A nanobody against an M10 family metallopeptidase C-terminal domain-containing protein from Synechococcus sp.

Target sequence: METVLSGGTGNDNFYLGSSGNRALGGDGNDVFNVGGEAGTNYLNGGAGVDQFWLVSGSKDLPAAKQFVMDFTPGEDKVGLRGYSFADLSFTQAGSDTLLTIASTAVGHFSNTSASALNNANNFAF

Starting nanobody, numbered sequentially along the chain: QVQLVESGGALVQPGGSLRLSCAASGFTSNKYSMRWYRQAPGKEREWVAGMNTRGSYLSYEDSVKGRFTISRDDARNTVYLQMNSLKPEDTAVYYCNVKSRFMYWGQGTQVTVSS

Computed backbone of the complex, before any changes:
């Protein structure tokens, strides 16, 4: 069963430790925190400057890659605690981009080009 | 109700130019990012160009860099794609995409580059 989490308006914080969730930030500057044991989740930032912490406080890679459905290059941020931009690999997969750290897929960015995503401006560490 | 209407698609010879327009209406906020995608027959849809909400970050697919330019007229809520030095491989339906709280898509405009 898919669980849908919605922030609505305002700046919201999501904590994602399981799998099969669809999290919708809505309006505002929202933060998505993915736990080290998390399976696949589907994340929509919505309007505003949103942060997708695919590697968060534990610094563990998630158990499965996370889907970021609406990333806006040059606006939203991907969070990768404990890593650096030099650790990242980007692969264009059709219209989407796969983000890999040390051969582990951590993020799948729907309808986002690798050339747009492959810029340090899009990341926080 | 939000509407995106693309226009400007045409049949053009290789080396020619076209300007596509995407008129956006029905938004309750004028803060949104804009993108162009294209889809050729039998191929996956691909990103062509994008612009963040403030217009300060522009991105282009490698095959169109130097030939295509994305721009925006905020007063008219219209996004443009200037396409120069067109090639047969640019033949596709071009889609405008706008992201705010939700992602909105237009119905597309056909560009055909053929001698």
């Amino acid at each position: 069963m898919e669980t849908v989490l919605s922030g609505g308006t305002g700046n919201d914080n999501f904590y994602l430790g399981s799998s099969g969730n669809r999290a919708l930030g809505g309006d505002g500057n929202d933060v998505f925190n993915v736990g080290g044991e998390a399976g696949t989740n589907y994340l929509n930032g919505g309007a505003g400057v949103d942060q997708f912490w695919l590697v968060s406080g534990s610094k563990d890679l998630p158990a499965a890659k996370q889907f970021v459905m609406d990333f806006t290059p040059g606006e939203d941020k991907v969070g990768l605690r404990g890593y650096s931009f030099a650790d990242l690999s980007f692969t264009q997969a059709g219209s989407d981009t796969l983000l890999t750290i040390a051969s582990t897929a951590v993020g799948h960015f729907s309808n986002t080009s690798a050339s747009a995503l492959n810029n340090a401006n899009n990341f926080a560490f | 109700q939000v509407q995106l209407v693309e226009s400007g698609g045409a049949l053009v010879q290789p080396g020619g130019s076209l300007r596509l327009s995407c008129a956006a209406s029905g938004f309750t906020s004028n803060k949104y990012s804009m993108r162009w995608y294209r889809q050729a027959p039998g191929k996956e849809r691909e990103w062509v160009a994008g612009m963040n909400t403030r217009g300060s970050y522009l991105s282009y697919e490698d095959s169109v860099k130097g030939r295509f330019t994305i721009s925006r007229d905020d007063a008219r809520n219209t996004v443009y794609l200037q396409m120069n030095s067109l090639k047969p491989e640019d033949t596709a339906v071009y889609y405008c995409n706008v992201k705010s709280r939700f992602m909105y898509w237009g119905q597309g405009t056909q560009v055909t580059v053929s001698s």

All structures and binding outcomes here are predictions drawn from modeled interfaces, not measurements.

1. The model suggests that replacing the binder's asparagine 52 with phenylalanine, tyrosine 57 with glycine and lysine 99 with glutamine leaves affinity far lower than before. In the starting CDR2, Asn52 hydrogen-bonds to the target's Gly74 backbone and Tyr57 lies against target Pro73 and Gly74. In CDR3, Lys99 forms a salt bridge with target Asp76, which neutral glutamine cannot reproduce. The variant has no reliable bound pose, so the starting sequence remains the working design.

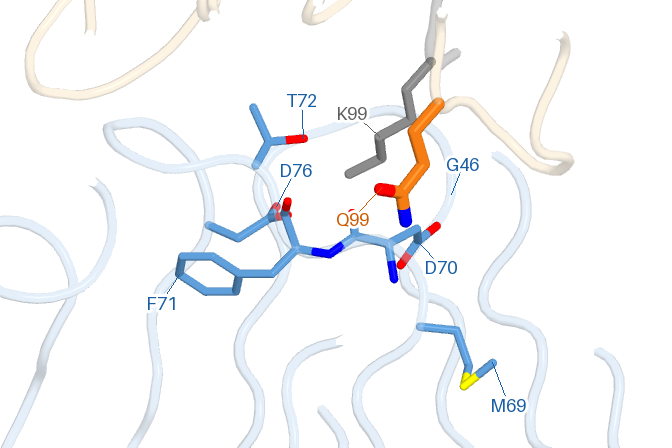
Lysine 99 to glutamine, overlaid on the earlier pose near target Gly46, Asp70, Thr72 and Asp76, with the old side chain gray, the new one orange and target residues blue. Throughout, dashed lines are the polar contacts of just the one model drawn; the discussion ignores those that don't recur across predictions.

2. For this binder, changing methionine 34 to alanine, serine 56 to asparagine and serine 59 to threonine is predicted to help binding. Binder positions 34 (CDR1) and 56 (CDR2) make no lasting target contact before or after. Thr59 in CDR2 rests on target Ala116, as serine did. Its extra methyl may suit that small nonpolar partner, although the replacements cannot be separated. This variant becomes the working design.

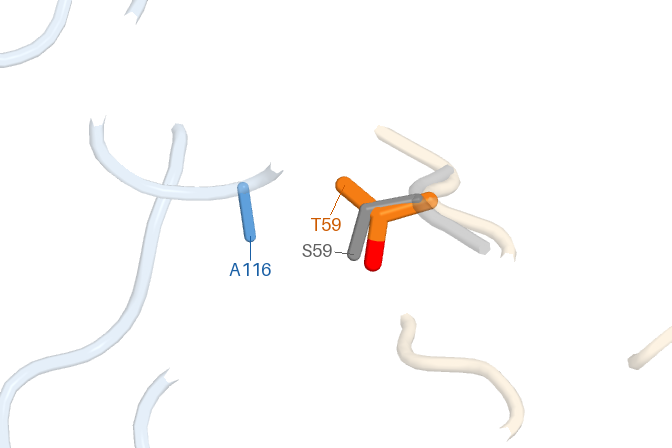
Serine 59 to threonine, beside target Ala116.

3. In complex with the target, the variant with lysine 99 to arginine and serine 100 to threonine is predicted to reduce affinity sharply. In CDR3, Arg99 keeps the salt bridge to target Asp76 and adds others to target Asp70 and Glu75. Thr100 preserves the backbone hydrogen bond with target Ala47. These apparently richer contacts do not explain the loss, and the variant is set aside.

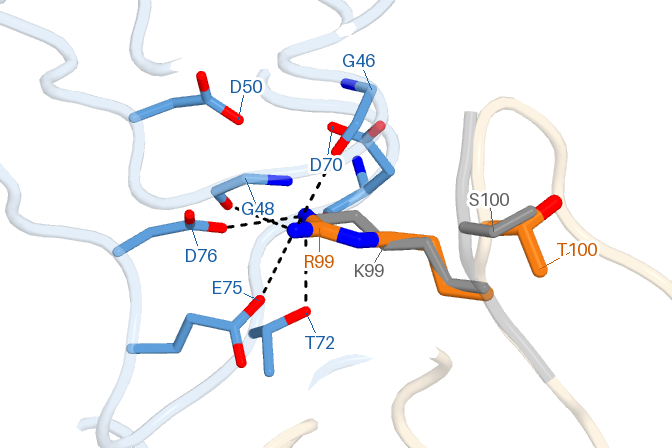
Lysine 99 to arginine and serine 100 to threonine, with target Gly46, Asp70, Glu75 and Asp76.

4. Modeled affinity falls far below that of the working design with arginine 35 to leucine, tyrosine 57 to leucine and lysine 99 to tryptophan. The binder's Arg35, in CDR1, hydrogen-bonds to target Thr72 and the Phe71 backbone, which a leucine side chain cannot do. Tyr57 loses its ring and hydroxyl, and Lys99 its charge. No convincing complex emerges, plausibly because so many polar links go together.

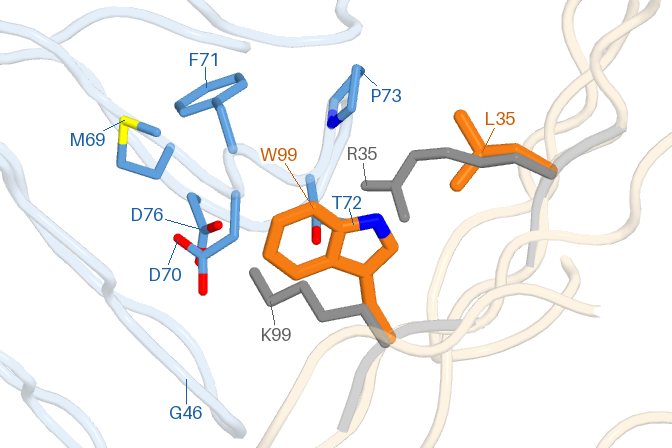
Lysine 99 to tryptophan and arginine 35 to leucine, overlaid on the earlier pose near target Phe71, Thr72 and Asp76.

5. Changing arginine 54 to lysine, threonine 59 to asparagine and serine 100 to threonine is expected to hinder binding. Either basic residue at CDR2 position 54 only grazes target Glu75, Asn59 still meets target Ala116, and Thr100 keeps the bond to target Ala47. A polar amide may suit alanine less well than threonine does, but the contacts show no clear cause. The working design stays.

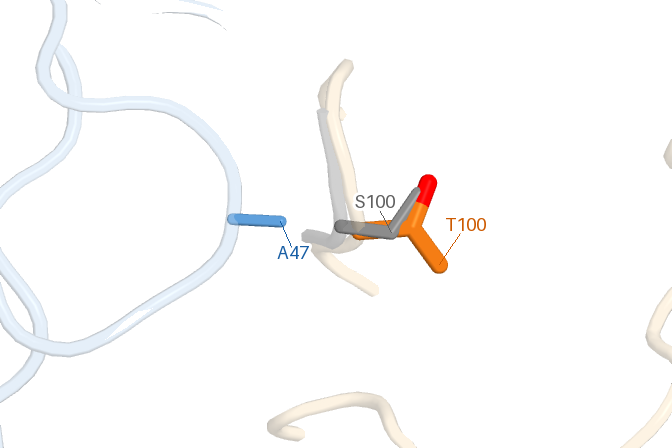
Serine 100 to threonine, beside target Ala47.

6. The variant with asparagine 52 to aspartate, tyrosine 57 to serine and lysine 99 to arginine is strongly affinity-reducing in the model. Aspartate cannot donate a hydrogen bond to the target's Gly74 backbone, and serine cannot span target Pro73 and Gly74. The binder's placement becomes uncertain. Since Arg99 allowed a defined complex in variant 3, the CDR2 replacements probably contribute to this.

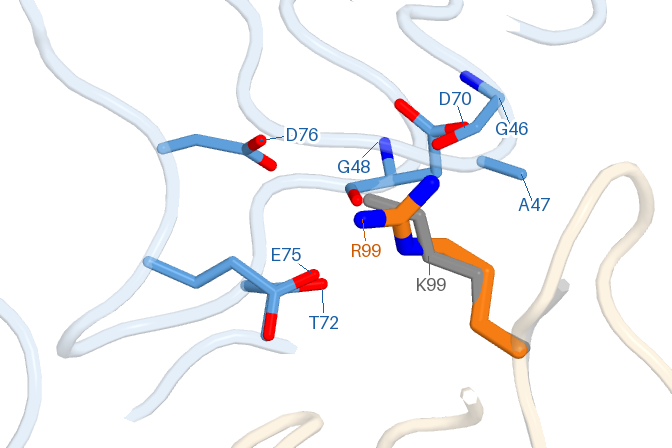
Lysine 99 to arginine, overlaid on the earlier pose near target Asp70, Glu75 and Asp76.

7. The model suggests that asparagine 52 to leucine, tyrosine 57 to histidine and lysine 99 to leucine leave affinity much lower. The binder's Lys99 normally hydrogen-bonds to target Thr72 and the backbones of target Gly46 and Asp70, an oxygen-rich setting that suits an ammonium group. Neither leucine can supply the original side-chain bonds, and histidine offers a smaller ring. No dependable pose results.

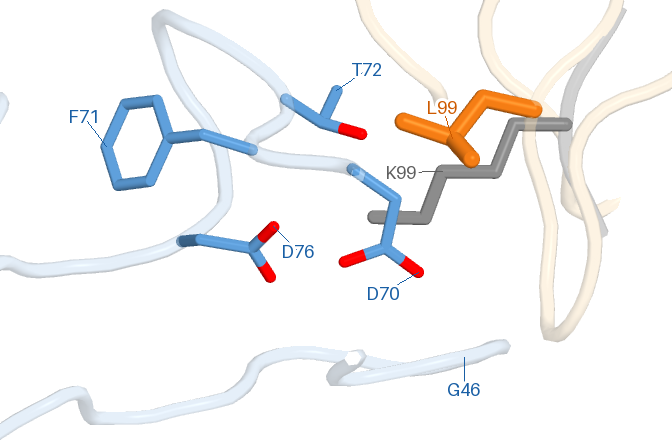
Lysine 99 to leucine, overlaid on the earlier pose near target Gly46, Asp70, Thr72 and Asp76.

8. For this binder, serine 33 to alanine, arginine 54 to lysine and serine 100 to leucine are predicted to help binding. Binder positions 33 (CDR1) and 54 still only brush target Thr72 and Glu75, respectively. Leu100 retains the backbone bond with target Ala47, while framework Arg45 loses a hydrogen bond to target Asn111. The contacts leave the gain unexplained. All three replacements enter the working design.

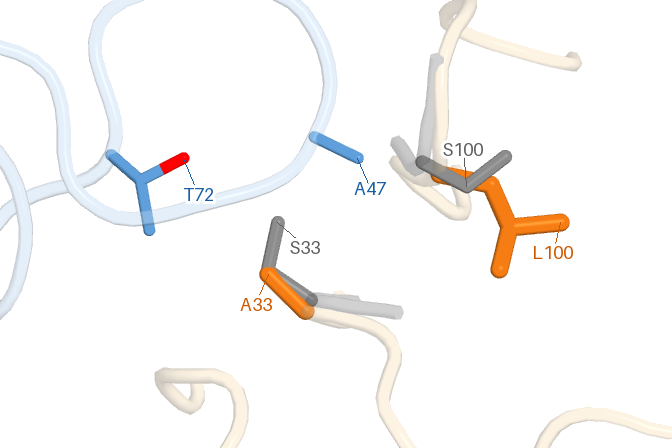
Serine 100 to leucine and serine 33 to alanine, with target Ala47 and Thr72.

9. The variant with arginine 35 to histidine, threonine 53 to asparagine and threonine 59 to leucine brings a large predicted loss of affinity. Histidine may be too short to reach the target's Phe71 backbone. Thr53 in CDR2 holds target Glu75 through both backbone and side chain, an arrangement asparagine could disturb, and leucine adds bulk beside target Ala116. The model cannot place this binder with confidence.

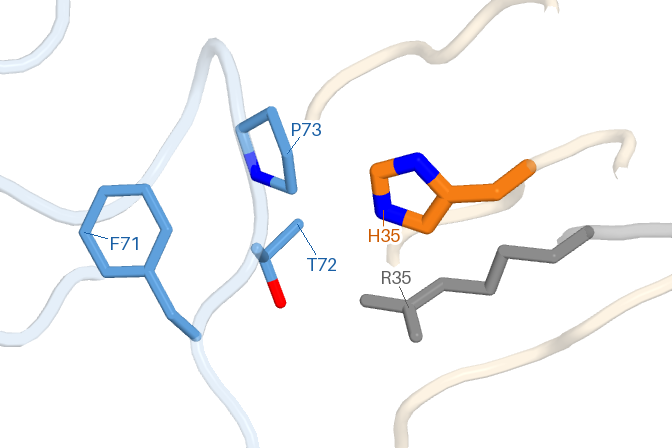
Arginine 35 to histidine, with target Phe71, Thr72 and Pro73.

10. Computed affinity ends up far lower with asparagine 52 to threonine, threonine 53 to serine and leucine 100 to asparagine. The CDR2 replacements remain polar, yet no reliable complex forms. The binder's hydrogen bonds to target Gly74 and Glu75 may need precise side-chain geometry, although the loss of Leu100 could also be responsible.

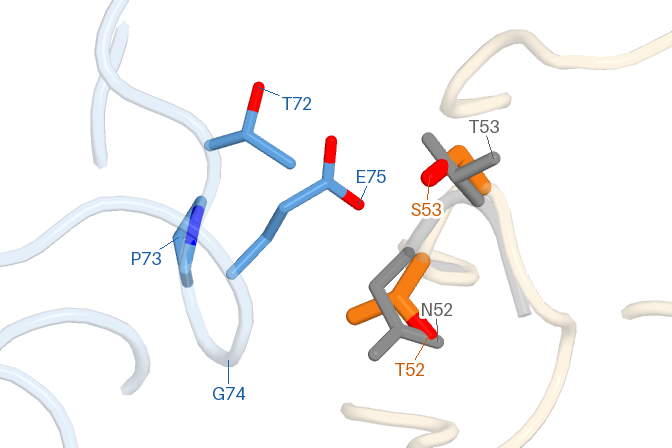
Asparagine 52 to threonine and threonine 53 to serine, overlaid on the earlier pose near target Gly74 and Glu75.

11. Changing asparagine 30 to histidine and asparagine 56 to aspartate is expected to help binding. Neither binder position, in CDR1 and CDR2 respectively, engages the target persistently before or after. Elsewhere, the binder's Arg45 gains a backbone hydrogen bond to target Ser95, while its Tyr57 gives up a bond to the target's Ala116 backbone and its packing against target Asn119. The benefit seems indirect, and this variant becomes the working design.

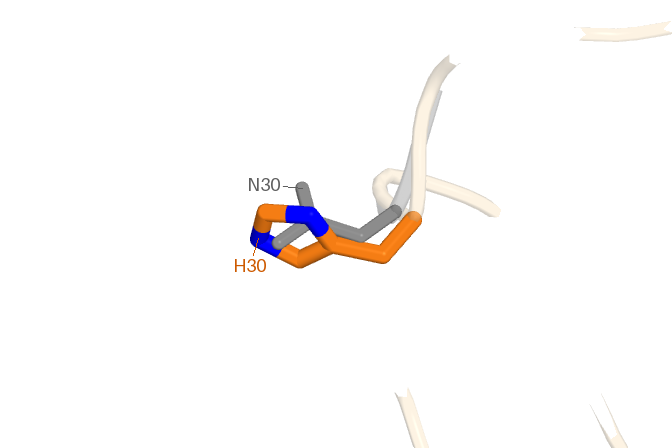
Asparagine 30 to histidine, with no target residue close enough to draw.

12. In the modeled complex, the variant with arginine 35 to asparagine, asparagine 52 to glycine and arginine 101 to glutamine is strongly affinity-reducing. Arg101 in CDR3 lies against target Gly26 and forms a salt bridge with target Asp27. Glutamine removes that charge, while the other replacements shorten or delete the side chains reaching target Phe71 and Gly74. The pose is unresolved, and the working design stands.

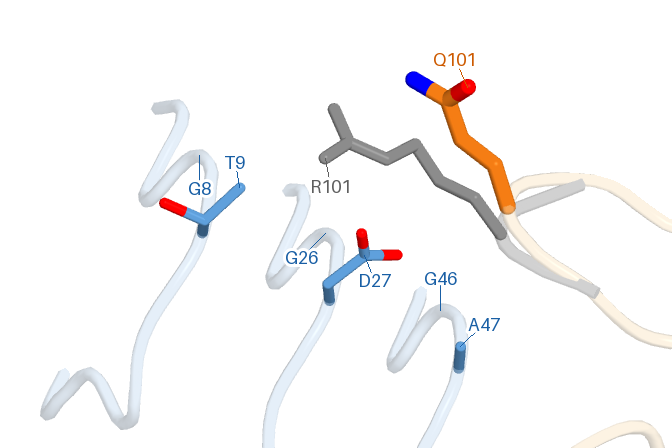
Arginine 101 to glutamine, with target Gly8, Gly26 and Asp27.

13. The model suggests that arginine 35 to glycine, tyrosine 57 to histidine and arginine 101 to phenylalanine leave affinity far lower. Glycine cannot reach target Phe71, and phenylalanine has no charge for target Asp27. Histidine may not match the reach of the binder's Tyr57, which now touches target Asn121 and hydrogen-bonds to target Asn119. No trustworthy pose remains.

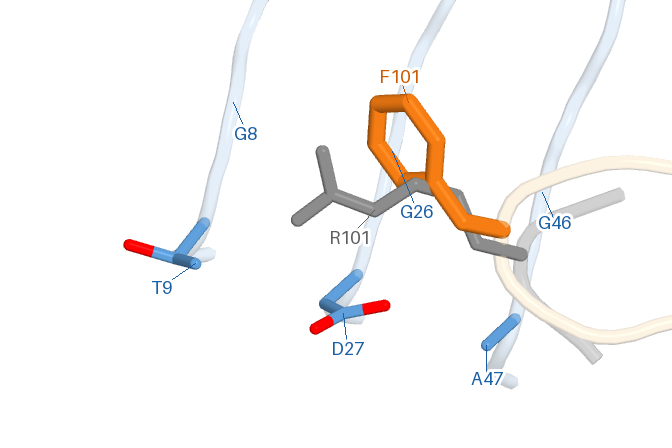
Arginine 101 to phenylalanine, with target Gly8, Gly26 and Asp27.

14. Restoring serine at three sites, through alanine 33 to serine, threonine 59 to serine and leucine 100 to serine, is predicted to hinder binding greatly. The binder's Ser33 and Arg35 gain hydrogen bonds to target Thr72, and positions 59 and 100 keep their contacts. However, framework Trp47 loses its packing against target Pro73 and Thr112, as does binder Lys99 against target Gly46. The looser fit may outweigh the new bonds, and the reversions are not kept.

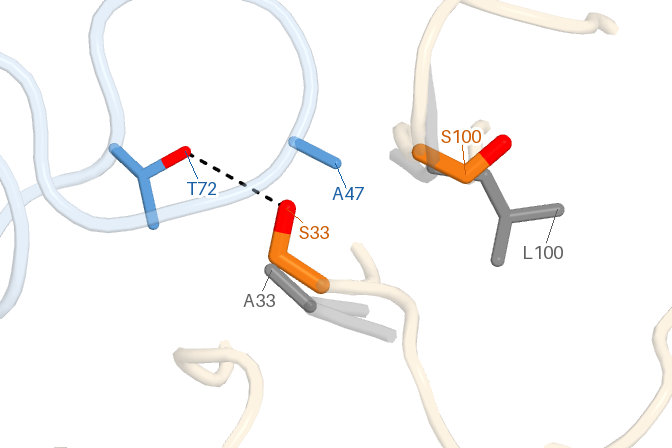
Leucine 100 to serine and alanine 33 to serine, with target Ala47 and Thr72.

15. The variant with arginine 35 to threonine, lysine 54 to arginine and lysine 99 to proline sharply reduces predicted affinity and has no well-defined pose. Earlier working designs accommodate Arg54, so the other replacements are likelier causes. Threonine is probably too short for target Phe71, while proline offers target Asp76 no charge and constrains the CDR3 backbone.

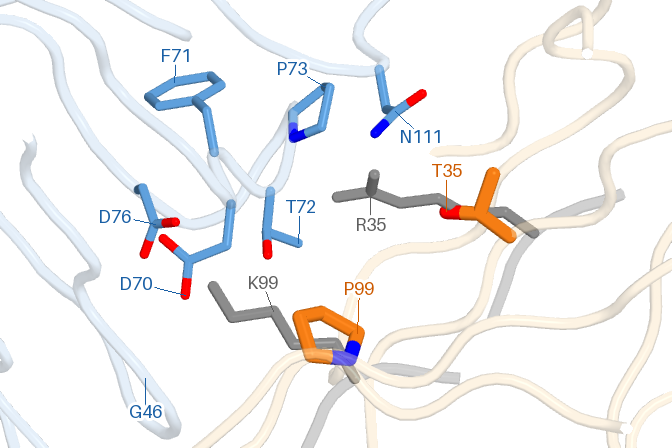
Lysine 99 to proline and arginine 35 to threonine, with target Asp70, Phe71, Thr72 and Asp76.

16. Modeled affinity is much lower after lysine 54 to proline and tyrosine 57 to aspartate. The binder's Pro54 still skims target Glu75, but Asp57 retains only target Gly74, losing Pro73, Asn119 and Asn121. Binder Trp47 also parts from target Pro73 and Thr112. The tyrosine ring appears to support this whole patch, although proline may also distort CDR2. The working design is unchanged.

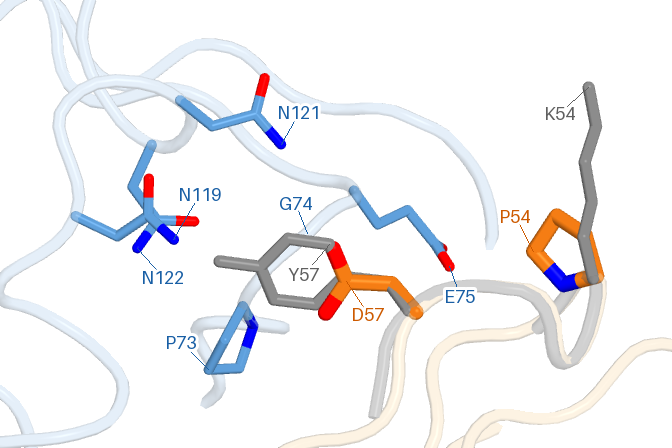
Tyrosine 57 to aspartate and lysine 54 to proline, with target Pro73, Gly74, Glu75, Asn119 and Asn121.

17. For this binder, asparagine 52 to isoleucine and leucine 100 to alanine are expected to hinder binding severely. Isoleucine has no amide to offer the target's Gly74 backbone, whereas alanine could in principle keep the main-chain bond with target Ala47. The model finds no secure pose, as with every other variant lacking the binder's Asn52.

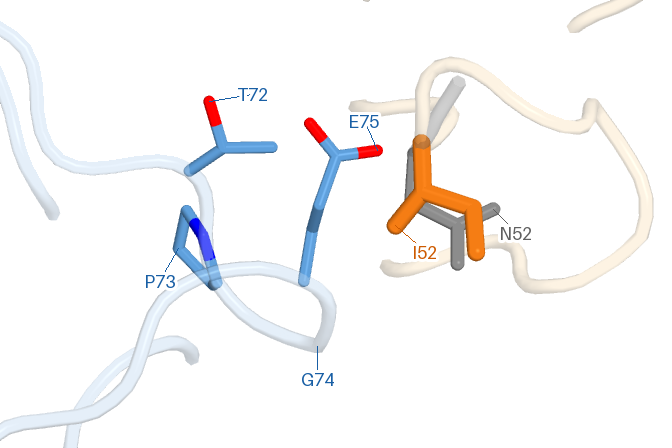
Asparagine 52 to isoleucine, with target Pro73, Gly74 and Glu75.

18. The variant with histidine 30 to asparagine, threonine 59 to serine and leucine 100 to alanine is strongly affinity-reducing by prediction. Binder position 30 stays clear of the target, and the contacts with target Ala116 and Ala47 survive. The binder's Arg101 gains packing against target Asp27, while its Arg45 loses the bond to target Ser95. These modest shifts hardly account for the drop, though variant 14 also shrinks both Thr59 and Leu100. The variant is discarded.

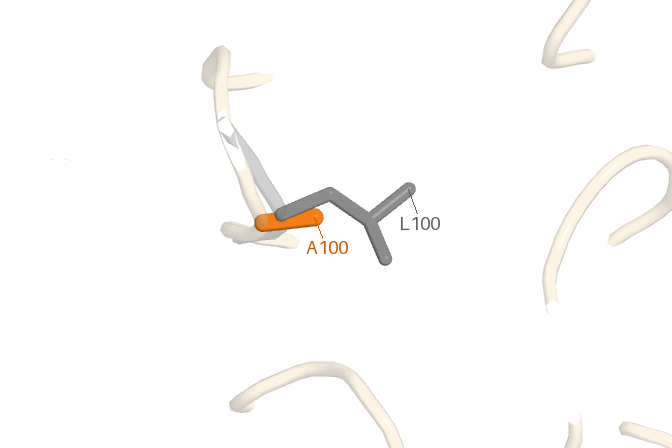
Leucine 100 to alanine, with no target residue close enough to draw.

19. The model suggests that tyrosine 57 to asparagine, threonine 59 to tryptophan and lysine 99 to tyrosine leave affinity far lower than before. Asparagine removes the ring covering target Pro73, tryptophan may crowd target Ala116, and tyrosine cannot form the salt bridge with target Asp76. No credible complex is obtained, and the working design is retained.

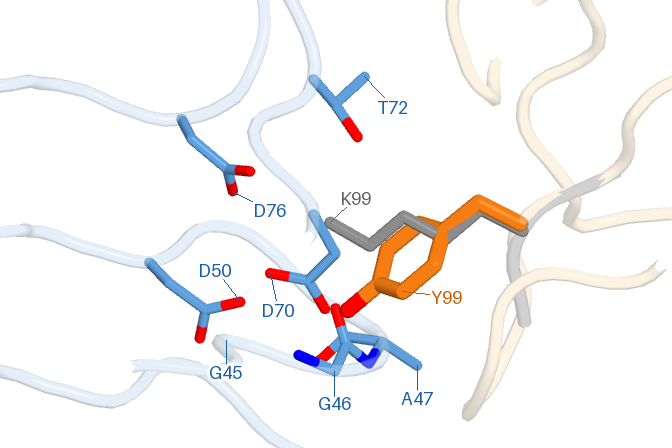
Lysine 99 to tyrosine, overlaid on the earlier pose near target Gly46, Asp70, Thr72 and Asp76.

Variant 11 is the best design overall, with a confidently modeled interface and much stronger predicted binding than the start. It carries His30, Ala33, Ala34, Lys54, Asp56, Thr59 and Leu100.

Final sequence: QVQLVESGGALVQPGGSLRLSCAASGFTSHKYAARWYRQAPGKEREWVAGMNTKGDYLTYEDSVKGRFTISRDDARNTVYLQMNSLKPEDTAVYYCNVKLRFMYWGQGTQVTVSS

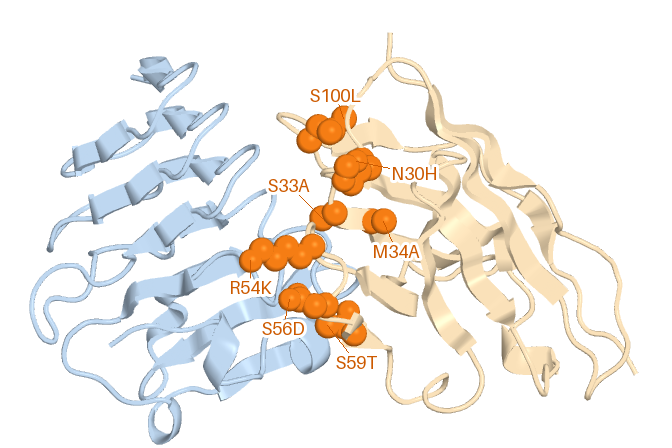
The final complex, with the target pale blue, the binder pale orange and side chains that differ from the start as orange spheres.

The predictions favor a binder that preserves its polar links to the target's loops. Binder Lys99 meets target Asp76 and neighboring oxygens, Arg101 pairs with target Asp27, and Arg35 reaches the target's Phe71 backbone. Binder Asn52 and Thr53 supply compact hydrogen-bonding groups for target Gly74 and Glu75. Aromatic side chains carry much of the packing: binder Tyr57 and Trp47 around target Pro73, and framework Tyr37 and Trp105 against target Asn111.

Predicted gains come at the margins, with threonine at binder position 59 beside target Ala116, leucine at 100, and replacements making little or no contact. Because replacements always come in groups, these preferences are inferences. The models argue against removing the binder's interfacial positive charges, shrinking Tyr57, replacing Asn52, or trimming Thr59 and Leu100 together. They also caution against trusting added salt bridges or hydrogen bonds alone, since variants that gain them can still be predicted to bind far more weakly.